Binder variants against cysteine-rich CPCC

The target is the bacterial cysteine-rich CPCC protein: MIKDRIACPCCGFLTLESYGHFDLCEVCFWEDDLLQRVQPDYGGGANVPCLNEARENFRAFGACEREALECVRPPIPEEKGFA

The starting binder is: MKYSRKKMKELKDKGISRVILEYKDGTFTFEIAESKNGNPYLAAIPDADPDILATLFSKLIKDGKEPERAFMEDENTGEAKEISIEEFLEKILQ

Here is the predicted structure of the unmutated complex.
């Protein structure tokens, strides 16, 4: 069941269940790699871009990377923090 | 330090499931995984608090410290085989 959701480090929407368990954010397609979250410039993890780059990418075109554009979706109200 | 995703795919295709790095003050276990985008990477498998593991990882990797021992685990047998540090560097790093 959906319970307390936490913010995706990339897009900020409440799409993750917990940190450090490789949860996938379906809004921006960021996979929560513990090492990339605590080291935002680390590019060797689950995501090709580092977190800093992914954040800029989401702001620019709505996904953590261009290769994910066909996989993302808009956030739902629950993910935006609305009841 | 930059891990070679091509080399990680080669290891996974050969049936290597895990890379284990032993340091004096801790052991890091990584699974050779594939992201949802199909990208091979080393997924840290924390045996302790994830935040502590991440802090140690960043200090060890950023400082370029070599492990004392390295192992690769075969997915079919589940057995970890020790490899030399030189072999680890050649098979994982660019």
């Amino acid at each position: 069941m959906i319970k307390d959701r936490i913010a995706c480090p990339c897009c900020g929407f409440l799409t993750l269940e917990s940190y450090g368990h490789f949860d996938l954010c379906e809004v921006c397609f960021w996979e929560d790699d513990l090492l990339q979250r605590v080291q935002p410039d680390y590019g060797g993890g689950a995501n090709v871009p580092c977190l800093n780059e992914a954040r800029e990418n989401f702001r620019a075109f709505g996904a953590c990377e261009r290769e994910a554009l066909e996989c993302v979706r808009p956030p739902i109200p629950e993910e935006k923090g609305f009841a | 330090m930059k891990y070679s995703r091509k080399k990680m795919k080669e290891l996974k295709d050969k049936g290597i499931s895990r890379v284990i790095l032993e340091y004096k003050d801790g052991t890091f276990t990584f699974e050779i995984a594939e992201s949802k985008n199909g990208n091979p990477y080393l997924a840290a498998i924390p045996d302790a608090d994830p935040d502590i593991l991440a802090t140690l990882f960043s200090k060890l990797i950023k400082d370029g410290k070599e492990p004392e021992r390295a192992f690769m685990e075969d997915e079919n047998t589940g057995e970890a085989k020790e490899i030399s540090i030189e072999e680890f560097l050649e098979k994982i790093l660019q």

All structures and outcomes here are computed predictions, untested by experiment.

Binder Phe30 grazes target Leu35, and binder Tyr41 rests on target Phe22, Gly45 and Ala46. How does predicted binding look with threonine in place of Phe30 and phenylalanine in place of Tyr41? Very poor, with no reliable placement on the target. The lost hydroxyl or the lost bulk at position 30 could be responsible. The starting binder remains the reference, the design to beat.

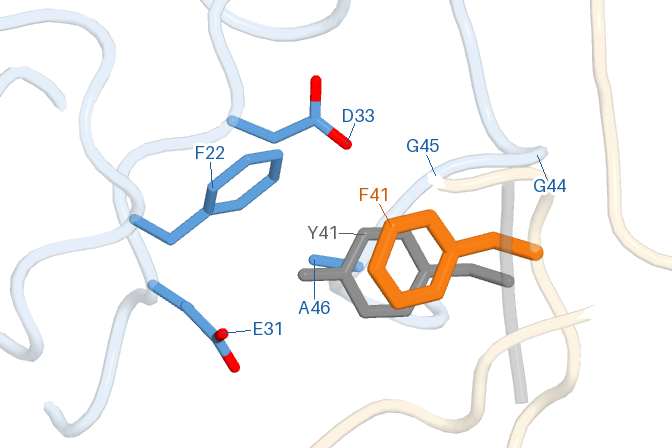
Phenylalanine (orange, new) in place of binder Tyr41 (gray, old), with target residues including Phe22, Gly45 and Ala46 in blue. Dashes in these pictures mark polar contacts in a single prediction; some don't hold up in repeat predictions, and the text doesn't count them.

Binder Arg5 hydrogen-bonds to the backbone of target Gly43, Gly45 and Asn47, and binder Ser35 to that of target Ala46. How does modelled binding shift, if at all, with histidine in place of Arg5, methionine in place of Ser35 and valine in place of Tyr41? Downward, and the binder's position becomes uncertain. All the replaced residues grip the same glycine-rich target loop, so any could matter.

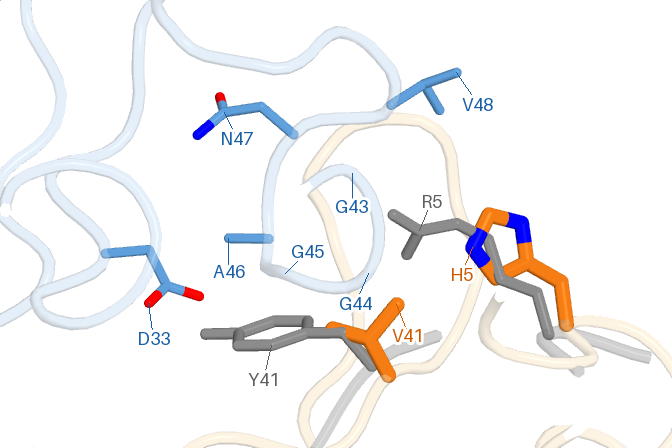
Valine replacing Tyr41 and histidine replacing Arg5, overlaid on the earlier pose beside target Gly43 through Val48.

Binder Phe57, on the second helix, lies against target Leu35 and Tyr42. Is predicted binding enhanced by tyrosine in place of Phe57? No, it is essentially unaltered, and the reference stays. The tyrosine meets target Gln39 instead, while other binder contacts with target Leu35 and Val38 lapse. Gain and loss may cancel.

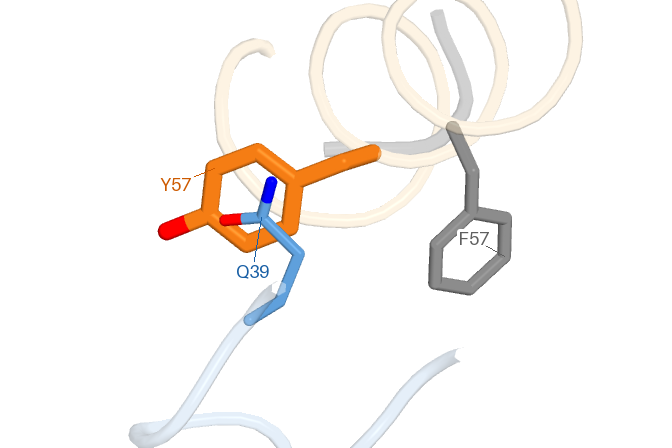
Tyrosine replacing Phe57 near target Gln39, with the old binder overlaid on the new pose.

Binder Asn37, in a loop, hydrogen-bonds to target Glu65. Does arginine in place of Asn37 outperform the reference in predicted binding? Yes, and this variant becomes the reference. The arginine forms a salt bridge with target Glu65, hydrogen-bonds to the Glu67 backbone and lies along Phe29, Glu67 and Ala68. A long, positive side chain likely suits this partly acidic, partly greasy patch. Binder Tyr3 also gains a hold on target Gly44.

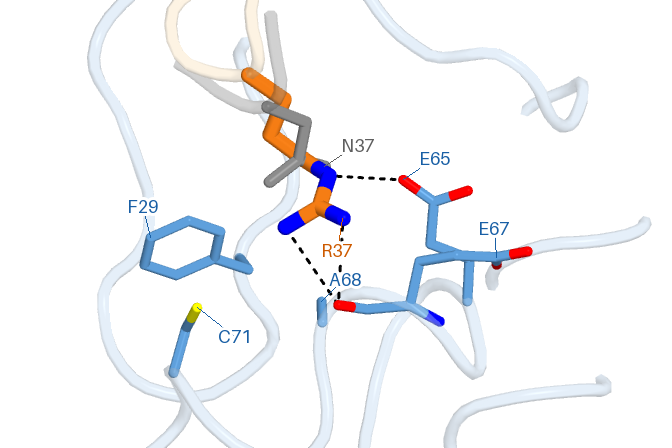
Arginine replacing Asn37 among target Phe29, Glu65, Glu67 and Ala68.

With Tyr3 and Arg37 so engaged, do asparagine in place of Tyr3 and phenylalanine in place of Arg37 impair predicted binding? No, it is left about intact, and the reference holds. Asn3 loses touch, but Phe37 covers the arginine's patch, and binder Lys36 takes over the salt bridge to target Glu65. That substitution of partners may offset the lost charge.

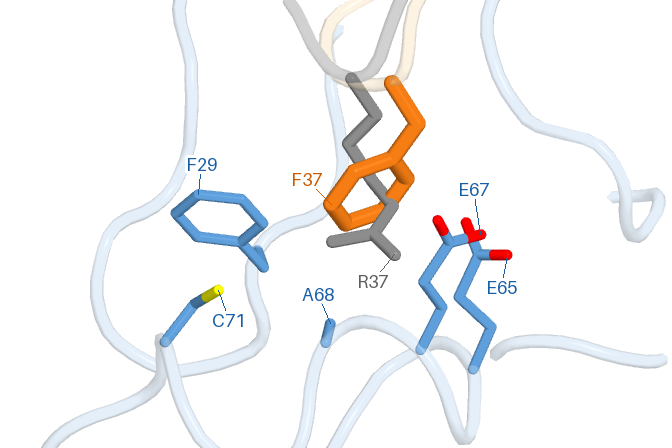
Phenylalanine replacing Arg37 beside target Phe29, Glu65, Glu67 and Ala68.

Binder Tyr41 still sits on target Phe22, Gly45 and Ala46, and binder Phe57 on target Leu35 and Tyr42. Would histidine in place of Tyr41 and glycine in place of Phe57 be expected to raise or lower binding? Raise it, and both are carried forward. His41 keeps the tyrosine's partners, Gly57 has no lasting contact, and binder Tyr3 releases target Gly44. The contacts do not explain the gain, though a ring with a polar group may suit position 41.

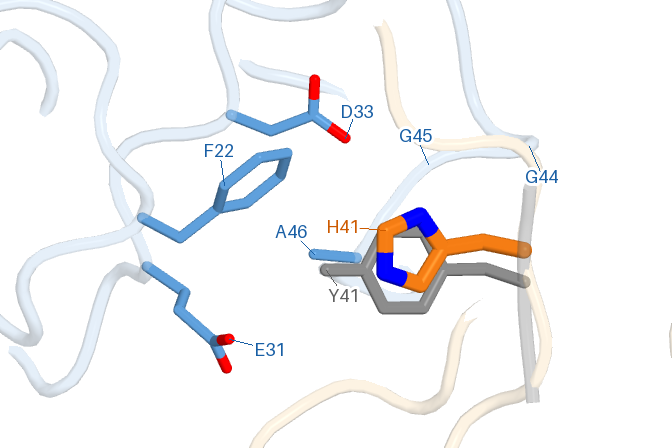
Histidine replacing Tyr41 near target Phe22, Gly45 and Ala46.

Binder Asn39, on the third strand, hydrogen-bonds to the backbone of target Ala46. How does phenylalanine in place of Asn39 look for predicted binding? Very poor, so it is dropped. The ring reaches target Val48 but cannot make the hydrogen bond. Binder Ser35 also loses its bond to Ala46, and binder Lys36 its salt bridge to target Glu31, suggesting that the bulk unsettles its neighbors.

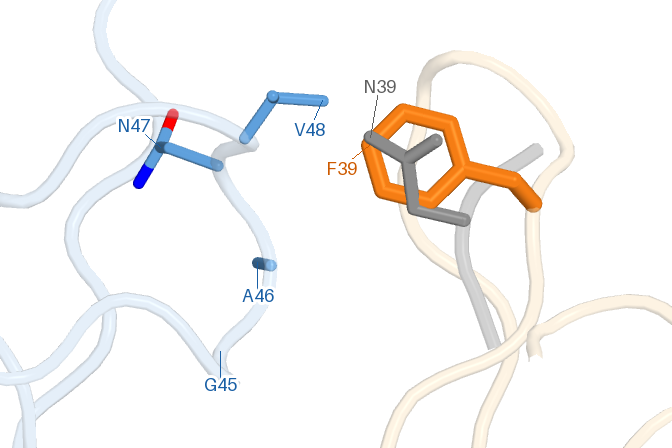
Phenylalanine replacing Asn39 beside target Ala46 and Val48.

Binder Tyr3 now only brushes target Tyr42, while binder Glu31 and Lys65 have no regular partner. How does modelled binding shift with phenylalanine in place of Tyr3, leucine in place of Glu31 and isoleucine in place of Lys65? Upward, giving a new reference. Phe3 and binder Leu60 settle against target Tyr42, and binder Ile61 gains target Gln39 and Asp41. A nonpolar cluster around Tyr42 may help, although Leu31 and Ile65 could act indirectly, without touching the target.

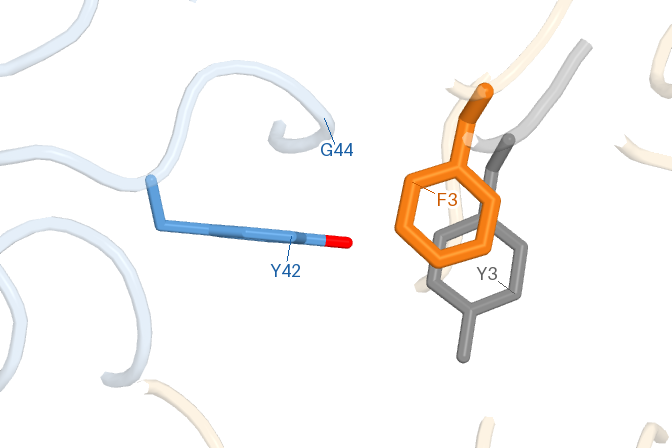
Phenylalanine replacing Tyr3 near target Tyr42 and Gly44.

Binder Asn39 bonds to target Ala46, and binder Ile61 touches target Gln39, Asp41 and Tyr42. Is predicted binding enhanced by serine in place of Asn39 and phenylalanine in place of Ile61? No, it is diminished, and neither is kept. Ser39 seems too short to make the bond. Phe61 lies on target Leu35 and Tyr42, while binder Leu60 leaves Tyr42, so either replacement could be costly.

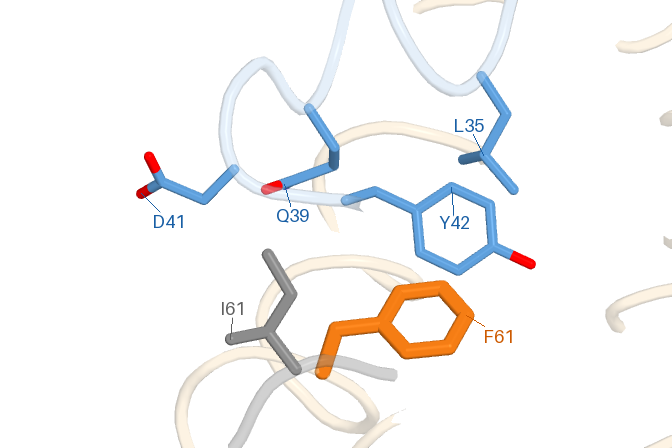
Phenylalanine replacing Ile61 among target Leu35, Gln39, Asp41 and Tyr42.

Binder Phe3 leans on target Tyr42, and binder Leu42 skims target Asp33 and Gly44. Does a variant with glutamine in place of Phe3 and phenylalanine in place of Leu42 outperform the reference in predicted binding? No, it falls far short. Gln3 loses contact, Phe42 hardly reaches the target, and binder Leu60 and Ile61 give up contacts. The cluster around target Tyr42 appears to loosen.

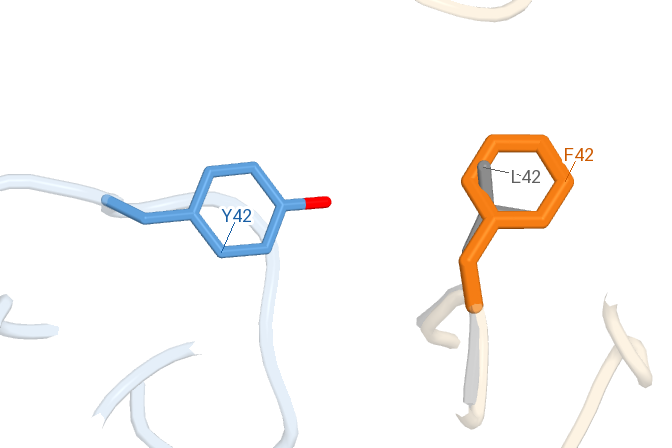
Phenylalanine replacing binder Leu42 near target Tyr42.

The reference retains Asn39 and its bond to target Ala46. Does histidine in place of Asn39 impair predicted binding? Yes, and it is set aside. The histidine bonds to the backbone of target Gly45 instead and touches Ala46 and Val48. In these surroundings, the original bond may simply fit better.

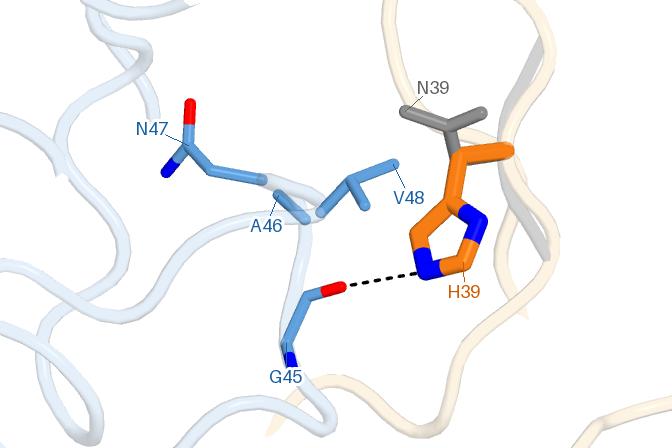
Histidine replacing Asn39 beside target Gly45, Ala46 and Val48.

Binder Phe3, Asn39 and Leu42 sit as before, and Arg37 pairs with target Glu65 while touching Phe29 and Ala68. Would tyrosine in place of Phe3, glycine in place of Arg37, glutamine in place of Asn39 and arginine in place of Leu42 be expected to raise or lower binding? Lower it sharply, leaving no trustworthy pose or new reference. Glycine supplies neither charge nor packing at position 37, a plausible cause among several.

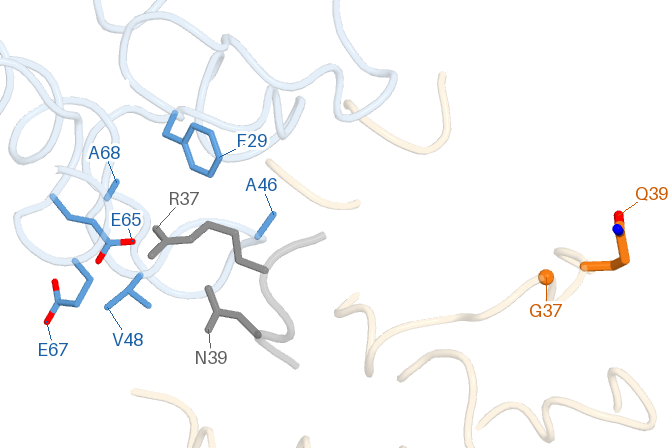
Glycine replacing Arg37 and glutamine replacing Asn39, overlaid on the earlier pose near target Phe29, Ala46 and Glu65.

Beyond Asn39 and its bond to target Ala46, binder Ala44 grazes target Leu35, while Ile45 and Asp47 make no steady contact. How does predicted binding look with histidine in place of Asn39, proline in place of both Ala44 and Ile45, and glycine in place of Asp47? Promising: it improves, and all are adopted. His39 rests on target Val48 and Pro44 on target Phe22. Binder Lys2 gains target Tyr42 and Gly44, and Phe3 trades packing on Tyr42 for a hydrogen bond through its backbone. Since His39 alone fared worse, the reshaped binder loop probably contributes, perhaps through the stiffness of proline.

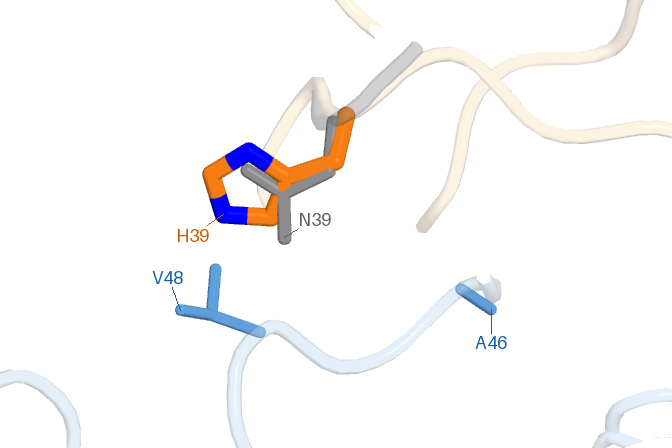
Histidine replacing Asn39 near target Ala46 and Val48.

Binder Arg5 holds the target's glycine-rich loop, Arg37 its Glu65 patch, Pro44 its Phe22, and Leu53 its Phe22 and Leu35. How does modelled binding shift with glutamine in place of Arg5, isoleucine in place of Arg37, alanine in place of Pro44 and histidine in place of Leu53? Steeply downward, with no dependable pose, so the reference stands. Several anchors change together, and none can be singled out.

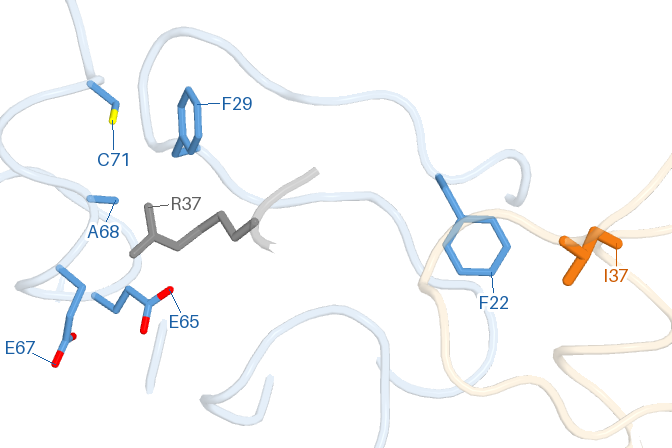
Isoleucine replacing Arg37, overlaid on the earlier pose near target Phe29, Glu65 and Glu67.

Binder Phe3 and Ile61 both touch target Tyr42, and Leu53 covers target Phe22 and Leu35. Is predicted binding enhanced by histidine in place of Phe3, alanine in place of Leu53 and proline in place of Ile61? No, it is greatly diminished, and none is kept. His3, Pro61 and binder Lys2 lose contact, and Ala53 meets only target Leu34. Lost nonpolar packing is a likely cause, and proline may also distort the helix.

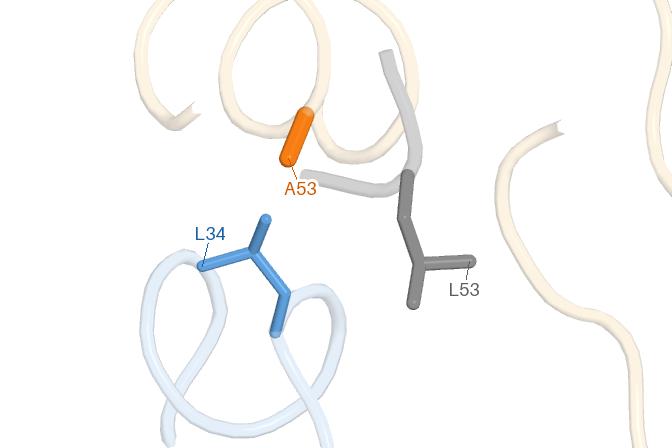
Alanine replacing Leu53 near target Leu34, with the old binder overlaid on the new pose.

Binder Ser35 lies against target Ala46, with Arg5 and Leu53 as before. Does a variant with proline in place of Arg5, lysine in place of Ser35 and glutamine in place of Leu53 outperform the reference in predicted binding? No, it underperforms badly and finds no convincing pose. Proline cannot donate arginine's hydrogen bonds, lysine may crowd the target loop, and glutamine brings polarity to a greasy surface. Their shares are unknown.

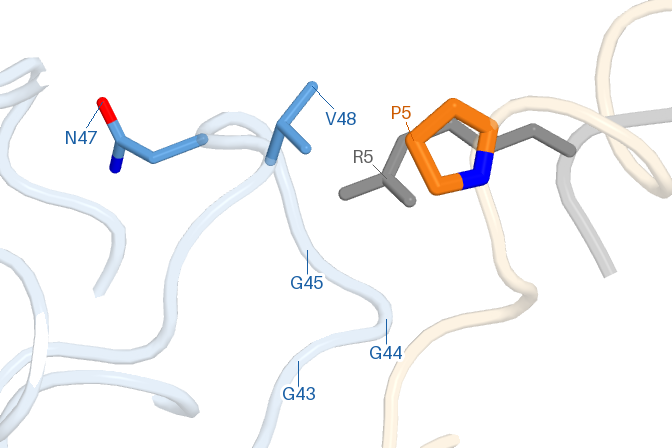
Proline replacing Arg5, overlaid on the earlier pose beside target Gly43, Gly45 and Asn47.

Binder Leu53 still packs against target Phe22 and Leu35. Does glutamate in place of Leu53, by itself, impair predicted binding? Yes, severely, and the reference is unchanged. Glu53 leaves Phe22 and only skirts target Leu34 and Leu35. This hydrophobic patch probably offers nothing to compensate a charge, consistent with the declines in the other variants that replace this leucine.

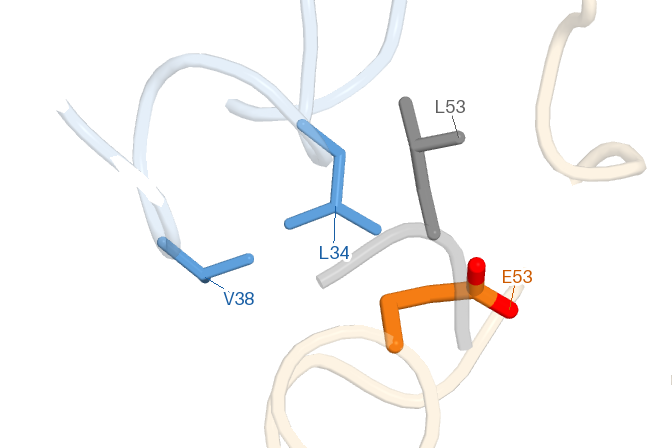
Glutamate replacing Leu53 near target Leu34 and Val38, with the old binder overlaid on the new pose.

The best design carries Phe3, Leu31, Arg37, His39, His41, Pro44, Pro45, Gly47, Gly57 and Ile65. It is predicted to bind far better than the starting binder, with a confidently modelled interface: MKFSRKKMKELKDKGISRVILEYKDGTFTFLIAESKRGHPHLAPPPGADPDILATLGSKLIKDGIEPERAFMEDENTGEAKEISIEEFLEKILQ

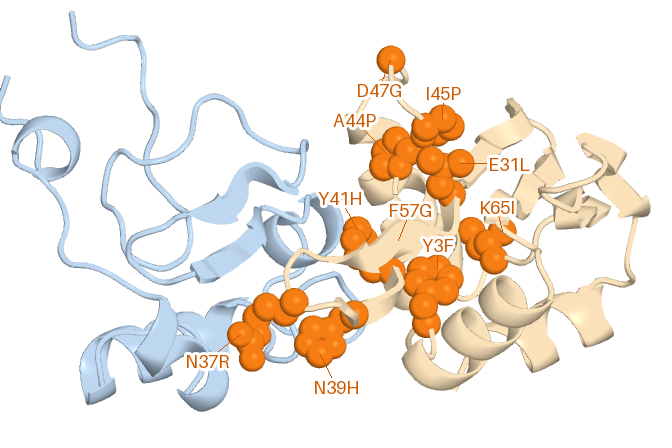
The final complex, with the target pale blue, the binder pale orange and side chains that differ from the start as orange spheres.

What does this target want from a binder? The predictions favor nonpolar cover for target Phe22, Leu34 and Leu35, supplied by binder Ala43, Pro44, Leu53 and Ala54, with the clearest evidence for Leu53. Against the target's glycine-rich loop, they favor Arg5 as a hydrogen-bond donor, a small Ser35 and a polar ring at 41, though these were only changed alongside other positions. Position 39 suits asparagine, or histidine when accompanied by the changes at 44, 45 and 47.

Near target Phe29 and Glu65, the predictions favor arginine at binder position 37, although phenylalanine is tolerated in a variant where Lys36 supplies the charge. Binder Lys2, Phe3 and Ile61 engage target Tyr42, and position 57 needs no large side chain. The predictions argue against glutamate at 53 and phenylalanine at 39 and, less conclusively, against shrinking position 53, putting proline at 5 or 61, or stripping the packing around target Tyr42.